Engineer: This site mixes exposed methionines and other greasy side chains with many acidic ones, mostly on helices. How does a nanobody cover the grease without burying unpartnered charges?

Analyst: That is the problem posed by this SCP2 domain-containing protein from a Candidatus Lokiarchaeota archaeon. Every structure and binding outcome here is computed, not measured.

Engineer: The target sequence is: MGILDEIKSKLDVYKKASLENEGLKEEFEDMAMLDMDFLGQIILSDANAKLWLKFKEGKIDYGEGEINNPTLTFTTNLATFKGIIFGEVEISSAHEAGDVAFDGEPEILMDFQAITSVINEFLLN

The starting nanobody is: DVQLQASGGGSVQAGGSLRLSCVASQNILLLSIMGWYRQVPGSQRERVALIKLRGTKPAGSVEGRFTISRDNAKNSIYLQMNNLKPEDSAVYYCRALSSRSYWGQGTQVTVSS

Structure prediction before any mutation:
């Protein structure tokens, strides 16, 4: 299984958890009411591939390709993005190392990090 | 790592007020969500109120009675608790969410009839 397939498999878990895990659904409802919605474009340079990831109305969705009017764009590589969504790589550390570039409001980036950290906390327990 | 120090608990009669404080070891402008949770022995921690740079979300059971606020210059969040009831008695914990959850040690609130 390639790294891109591992990323997609993890994003499937994100999506399923956002729909089916009752504790996570409560956390995500609060986040939605705190205006933490985002629409993320992920550009994976070493795979010549694009993904999109959305948090809206307390739910995660994702897909392949370009999306219009993203609120946050990541430009990164497969290994770094995998590390981010698995909770193994901190976004700020990857940015300082030059492994990820982003475009968007800093608050949205922090919200993305908070959302992924909550998902990973729930899945590890 | 973010260290959180909660304080301001104590004993009050029903109908009274308390103000809890939580001081963070780093700039809270760099954190996403902060909030207050409470726990009685034998139960899971329950959410009391959340705050971001913009917006707050109190739990339904405390809506109208508790107010969460922040002071960025003091790296602090606060919980103003009014019209306290015996069922509000618990250990109150502050939480900061960033790359992971960080928890304070907690402060005891005891409300007598």
């Amino acid at each position: 299984m390639g790294i891109l397939d591992e990323i997609k498999s993890k994003l499937d878990v994100y999506k399923k958890a956002s729909l089916e895990n009752e504790g996570l659904k409560e956390e995500f409802e609060d986040m939605a009411m705190l205006d933490m919605d985002f629409l993320g474009q992920i550009i994976l340079s070493d795979a010549n591939a694009k993904l999109w990831l959305k948090f809206k109305e307390g739910k995660i969705d994702y897909g392949e390709g370009e999306i219009n009017n993203p609120t946050l764009t990541f430009t990164t590589n497969l290994a770094t993005f995998k590390g981010i969504i698995f909770g193994e790589v901190e976004i700020s550390s990857a940015h300082e190392a030059g492994d990820v570039a982003f475009d968007g409001e800093p608050e949205i980036l922090m919200d993305f990090q908070a959302i992924t950290s909550v998902i990973n906390e729930f899945l590890l327990n | 790592d973010v260290q959180l120090q909660a304080s301001g608990g104590g004993s009050v009669q029903a109908g009274g007020s308390l103000r809890l404080s939580c001081v963070a070891s780093q700039n809270i402008l760099l954190l996403s969500i902060m909030g207050w949770y409470r726990q009685v022995p034998g139960s899971q921690r329950e959410r009391v109120a959340l705050i971001k740079l913009r917006g707050t979300k109190p739990a339904g059971s405390v809506e109208g009675r508790f107010t969460i606020s922040r002071d960025n210059a003091k790296n602090s969040i606060y919980l103003q608790m009014n019209n306290l009831k015996p069922e509000d008695s618990a250990v109150y914990y502050c939480r900061a969410l960033s790359s992971r959850s960080y928890w304070g040690q907690g402060t005891q609130v005891t409300v007598s009839s």

Numbering runs sequentially along each chain, without an antibody scheme. What is the expected outcome of R95G with R100K?

Analyst: Probably diminished binding. The binder's Arg95, in CDR3, forms a salt bridge with target Glu27, while its Arg100 only grazes the target. The candidate has no reliable pose, so losing that bridge is a plausible but unproven cause.

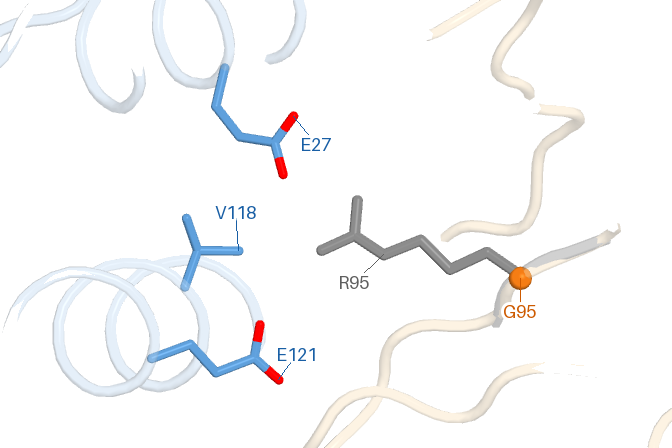
R95G overlaid on the earlier pose near target Glu27, Val118 and Glu121, with the old side chain gray, the new orange and target residues blue. The close-ups each come from a single predicted structure, whose polar contacts are dashed; the text follows the consensus of the predictions, so the two can differ.

Engineer: Estimate whether L97I with R100G improves, impairs or maintains binding.

Analyst: It likely maintains it. In CDR3, isoleucine covers target Ala114 and Val118 just as leucine does, and the peripheral Arg100 seems dispensable. The baseline, our best design so far, stays.

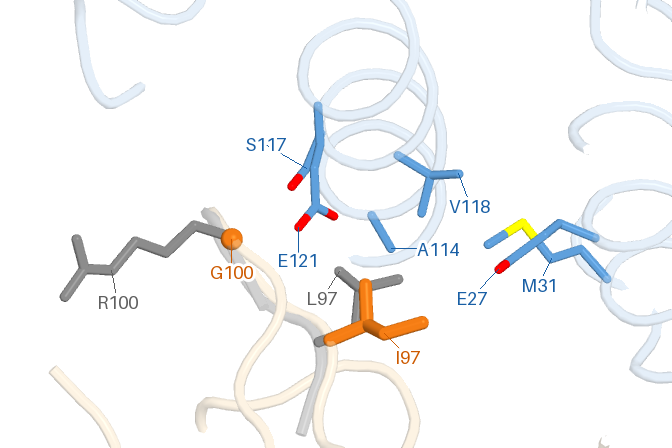
L97I and R100G near target Ala114, Ser117, Val118 and Glu121.

Engineer: Hypothetically, would S32A with L97I make binding worse or better?

Analyst: Better, by prediction, and both swaps enter the baseline. In CDR1, Ala32 gives up serine's hydrogen bond to target Asp111 but still rests on Met110, which may favor a nonpolar neighbor. Ile97 keeps its packing, and binder Tyr37 gains a hydrogen bond to target Glu27. Neither swap is tested alone.

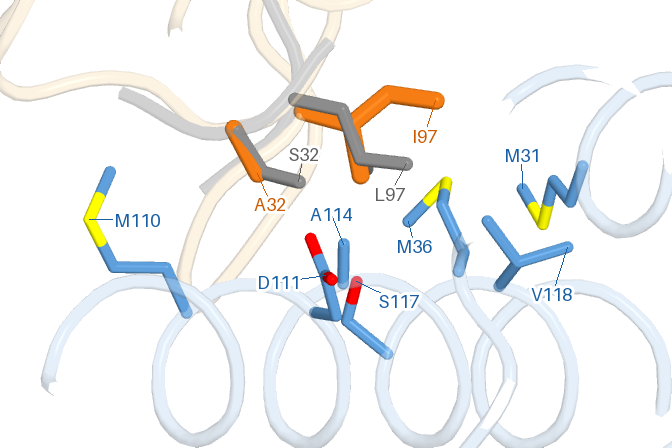
S32A and L97I near target Met110, Asp111, Ala114 and Val118.

Engineer: Is the L50R, S101A candidate a stronger binder?

Analyst: No, it is predicted to be far weaker. In CDR2, Arg50 adds a salt bridge to leucine's packing against target Asp30, but in CDR3, Ala101 loses serine's hydrogen bonds to target Glu121. Binder Arg47 already pairs with Asp30, so a second arginine may crowd the spot.

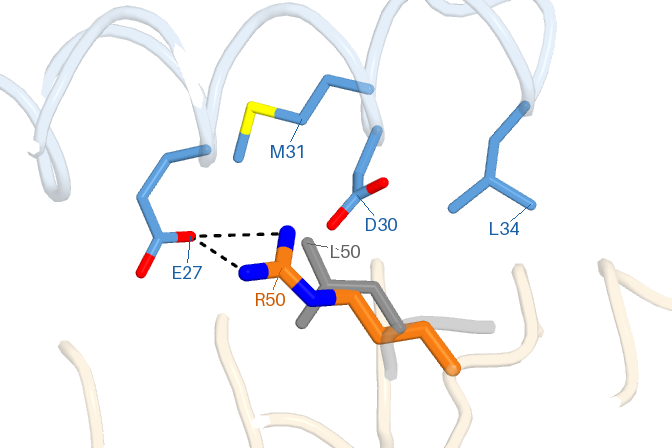
L50R near target Glu27, Asp30, Met31 and Leu34.

Engineer: What should we expect from L31P with I33V?

Analyst: Probably diminished binding. Binder position 31 only brushes target Met110 either way. Ile33 spans target Met31 and Met36, whereas the shorter valine reaches only Met36. That lost cover may matter, though proline could also distort CDR1.

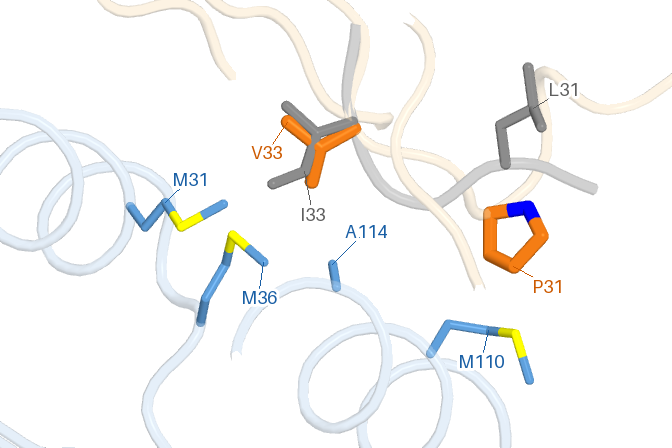
L31P and I33V near target Met31, Met36 and Met110.

Engineer: How would you estimate A32K with S98D?

Analyst: It likely impairs binding severely. Lys32 reaches beyond target Met110 to form salt bridges with Glu107 and Asp111. In CDR3, Asp98 loses the backbone hydrogen bond to target Ser117 and brings negative charge to an acidic surface. Either that charge or lysine's bulk could outweigh the new bridges.

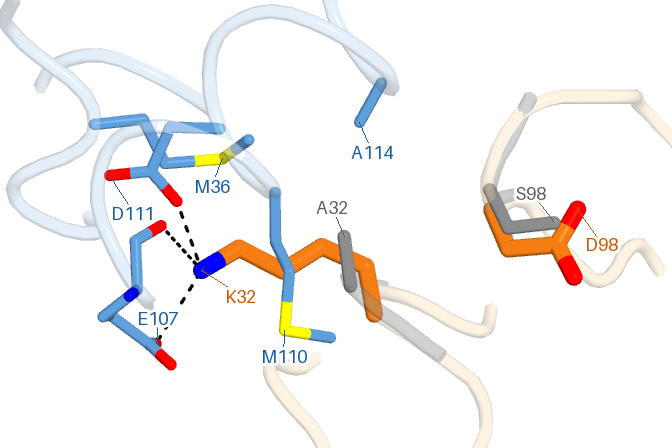
A32K and S98D near target Met36, Glu107, Met110 and Asp111.

Engineer: Would K52H with K57L be worse or better?

Analyst: Better, the prediction says, and both carry forward. In CDR2, His52 trades lysine's salt bridges to target Glu107 and Asp111 for a hydrogen bond to Asp111, while still covering Leu34 and Met36. Lys57 has no stable contact in the baseline, whereas Leu57 settles against target Asp30, Met33 and Leu34. Added hydrophobic cover may explain the gain, but credit stays with the pair.

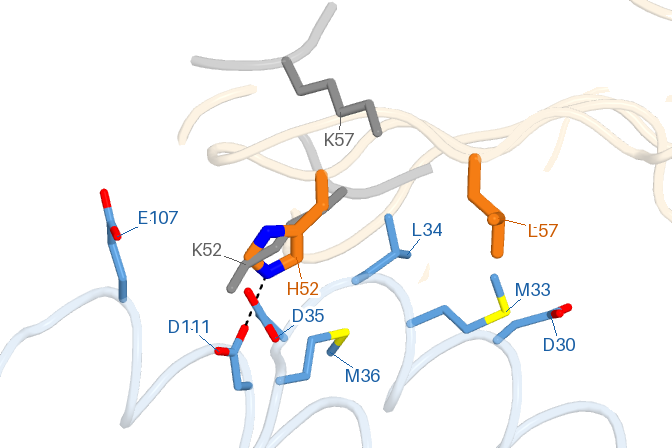
K52H and K57L near target Asp30, Met33, Leu34, Met36, Glu107 and Asp111.

Engineer: Does L53M with R100K bind more strongly?

Analyst: No, it is modelled as binding about as well, so neither is kept. In CDR2, Met53 leans on target Glu107, which leucine only skims, to no evident benefit. Binder position 100 remains at the margin.

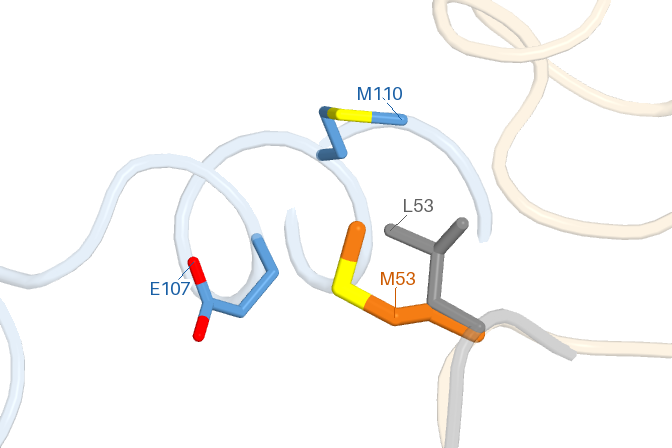
L53M near target Glu107 and Met110.

Engineer: What is the expected result of L30V with G55N?

Analyst: Probably unchanged binding, and the baseline stands. CDR1 position 30 hardly meets target Met110 with either residue. In CDR2, Asn55 adds a hydrogen bond to the backbone of target Leu34, but binder Arg54 loses its hydrogen bond and salt bridges.

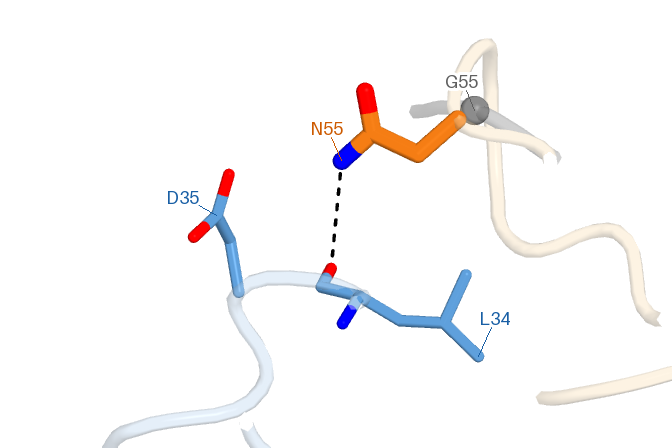
G55N near target Leu34 and Asp35.

Engineer: Estimate the effect of T56I with S101I.

Analyst: It likely maintains binding, so the baseline holds. CDR2 position 56 stays at the fringe of target Leu34. Ile101 replaces serine's hydrogen bonds to target Glu121 with packing on Val118 and Glu121, apparently an even trade.

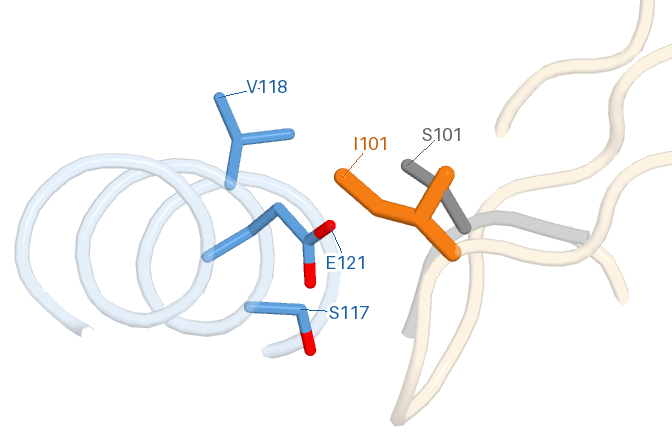
S101I near target Ser117, Val118 and Glu121.

Engineer: Hypothetically, is L53V with S99H worse or better?

Analyst: Neither, by prediction, and neither swap is adopted. Val53, like leucine, scarcely touches target Glu107. In CDR3, His99 preserves serine's hydrogen bond to target Glu90 and its packing on Gln113, so either polar side chain seems to serve.

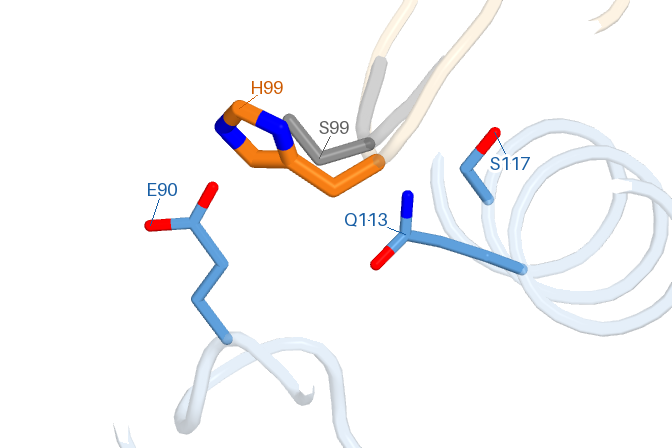
S99H near target Glu90, Gln113 and Ser117.

Engineer: Is the L31F, R54D candidate stronger?

Analyst: Yes, it is predicted to be stronger and becomes the baseline. Phe31, like leucine, only grazes target Met110. In CDR2, Asp54 makes no lasting contact, giving up arginine's salt bridges to target Glu107 and Asp111 and its hydrogen bond to the Asp35 backbone. Binder Arg47 regains packing on target Asp30, but the contacts do not explain the gain.

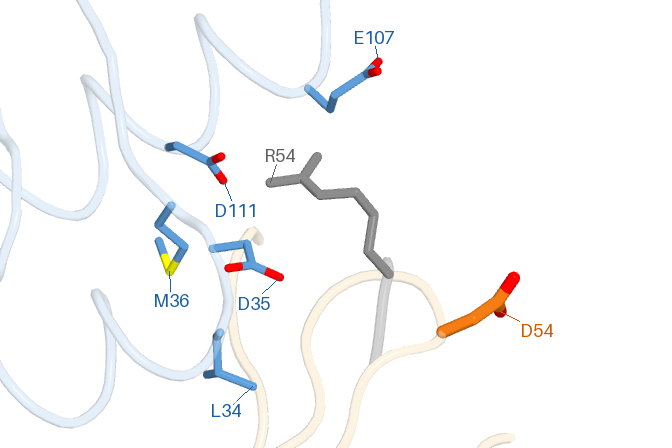
R54D near target Asp35, Glu107 and Asp111.

Engineer: What outcome is expected for A32Y with I97Y?

Analyst: Probably much diminished binding. Tyr32 extends past target Met110 to Glu107 and Asp111. Tyr97 keeps isoleucine's contacts, adding target Met31 and a hydrogen bond to Glu27. The rings touch more but may be too bulky to seat well, echoing the candidate with lysine at 32.

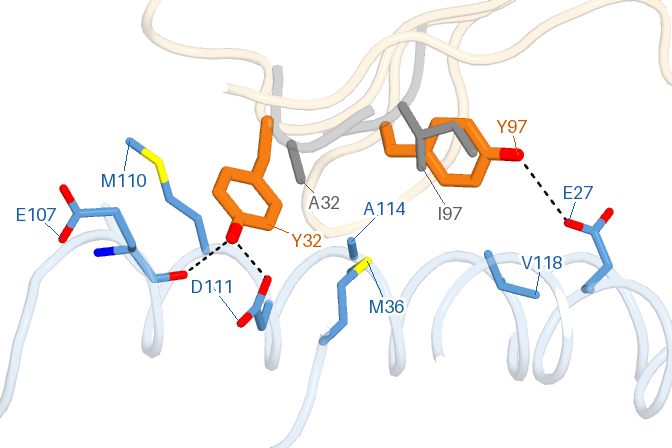
A32Y and I97Y near target Glu27, Glu107, Met110, Asp111, Ala114 and Val118.

Engineer: Does L53P with S99A improve, impair or maintain binding?

Analyst: It likely impairs it greatly. In the baseline, Leu53 lies against target Glu107 and Ser99 hydrogen-bonds to target Glu90. Proline may bend CDR2, and alanine lacks the hydroxyl, but no dependable pose emerges to show which matters.

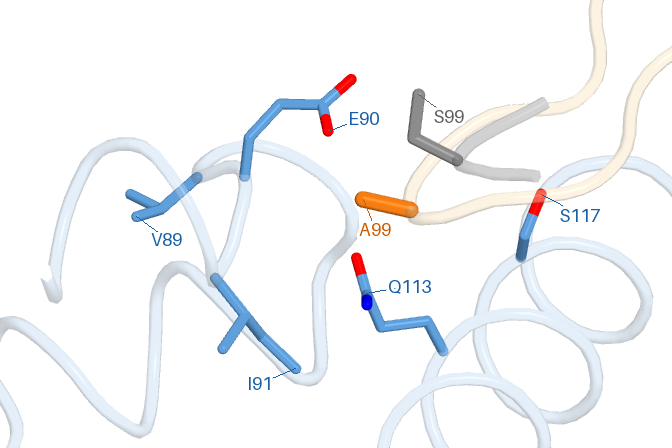
S99A near target Glu90, Gln113 and Ser117.

Engineer: Would I33L with H52R make it worse or better?

Analyst: Far worse, as modelled. Leu33 still covers target Met31 and Met36. Arg52 turns histidine's hydrogen bond to target Asp111 into a salt bridge but stops packing on Leu34, and binder Leu57 loses its hold on target Asp30, Met33 and Leu34. The long arginine may displace CDR2.

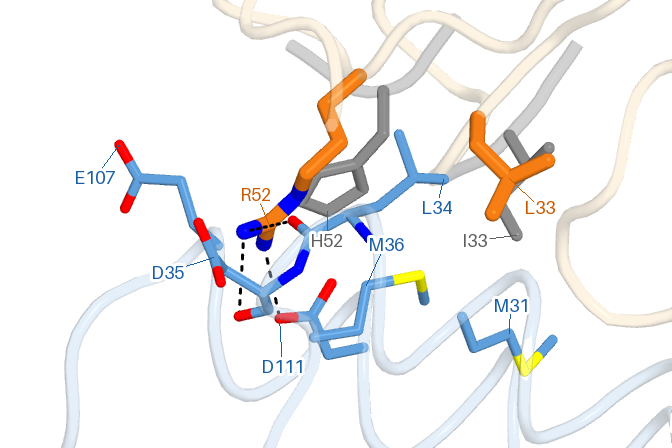
I33L and H52R near target Met31, Leu34, Met36 and Asp111.

Engineer: Is L30M with S101Y a stronger binder?

Analyst: No, it is predicted to be weaker. Binder position 30 stays peripheral. Tyr101 gives up serine's hydrogen bonds to target Glu121, packing on it and Val118 and hydrogen-bonding to Glu27. Since isoleucine is tolerated without the Glu121 bonds, the ring's size is a likelier problem.

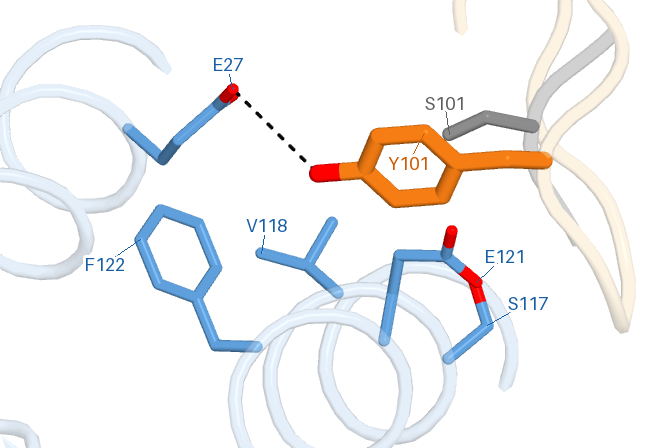
S101Y near target Glu27, Val118 and Glu121.

Engineer: Which design is best overall?

Analyst: The one with L31F, S32A, K52H, R54D, K57L and L97I. It has a confidently modelled interface and is predicted to bind far better than the start. Its sequence is: DVQLQASGGGSVQAGGSLRLSCVASQNILLFAIMGWYRQVPGSQRERVALIHLDGTLPAGSVEGRFTISRDNAKNSIYLQMNNLKPEDSAVYYCRAISSRSYWGQGTQVTVSS

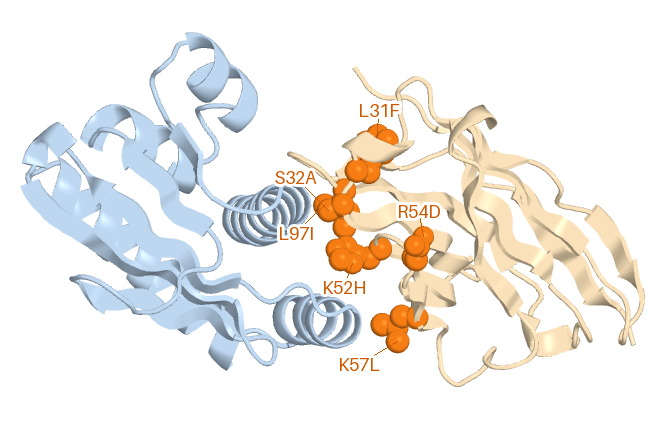
The final complex, with the target pale blue, the binder pale orange and the changed side chains as orange spheres.

Engineer: So what does this target want?

Analyst: The predictions favor compact hydrophobic cover. That means binder Ala32 on target Met110, Ile33 across Met31 and Met36, Leu50 and Leu57 around Leu34, and Ile97 on Ala114 and Val118. Binder His52 fits between the greasy patch and target Asp111.

Around that, they favor keeping binder Arg47 and Arg95 paired with target Asp30 and Glu27, Ser98 beside target Ser117, a hydrogen-bonding residue at 99 for target Glu90, and serine or isoleucine at 101. Binder position 100 is forgiving.

They disfavor candidates with bulky residues at 32, tyrosine at 97 or 101, arginine at 50 or 52, aspartate at 98, or proline at 31 or 53, although paired swaps leave individual blame uncertain. Even on this acidic surface, adding salt bridges is no dependable route to better predicted binding.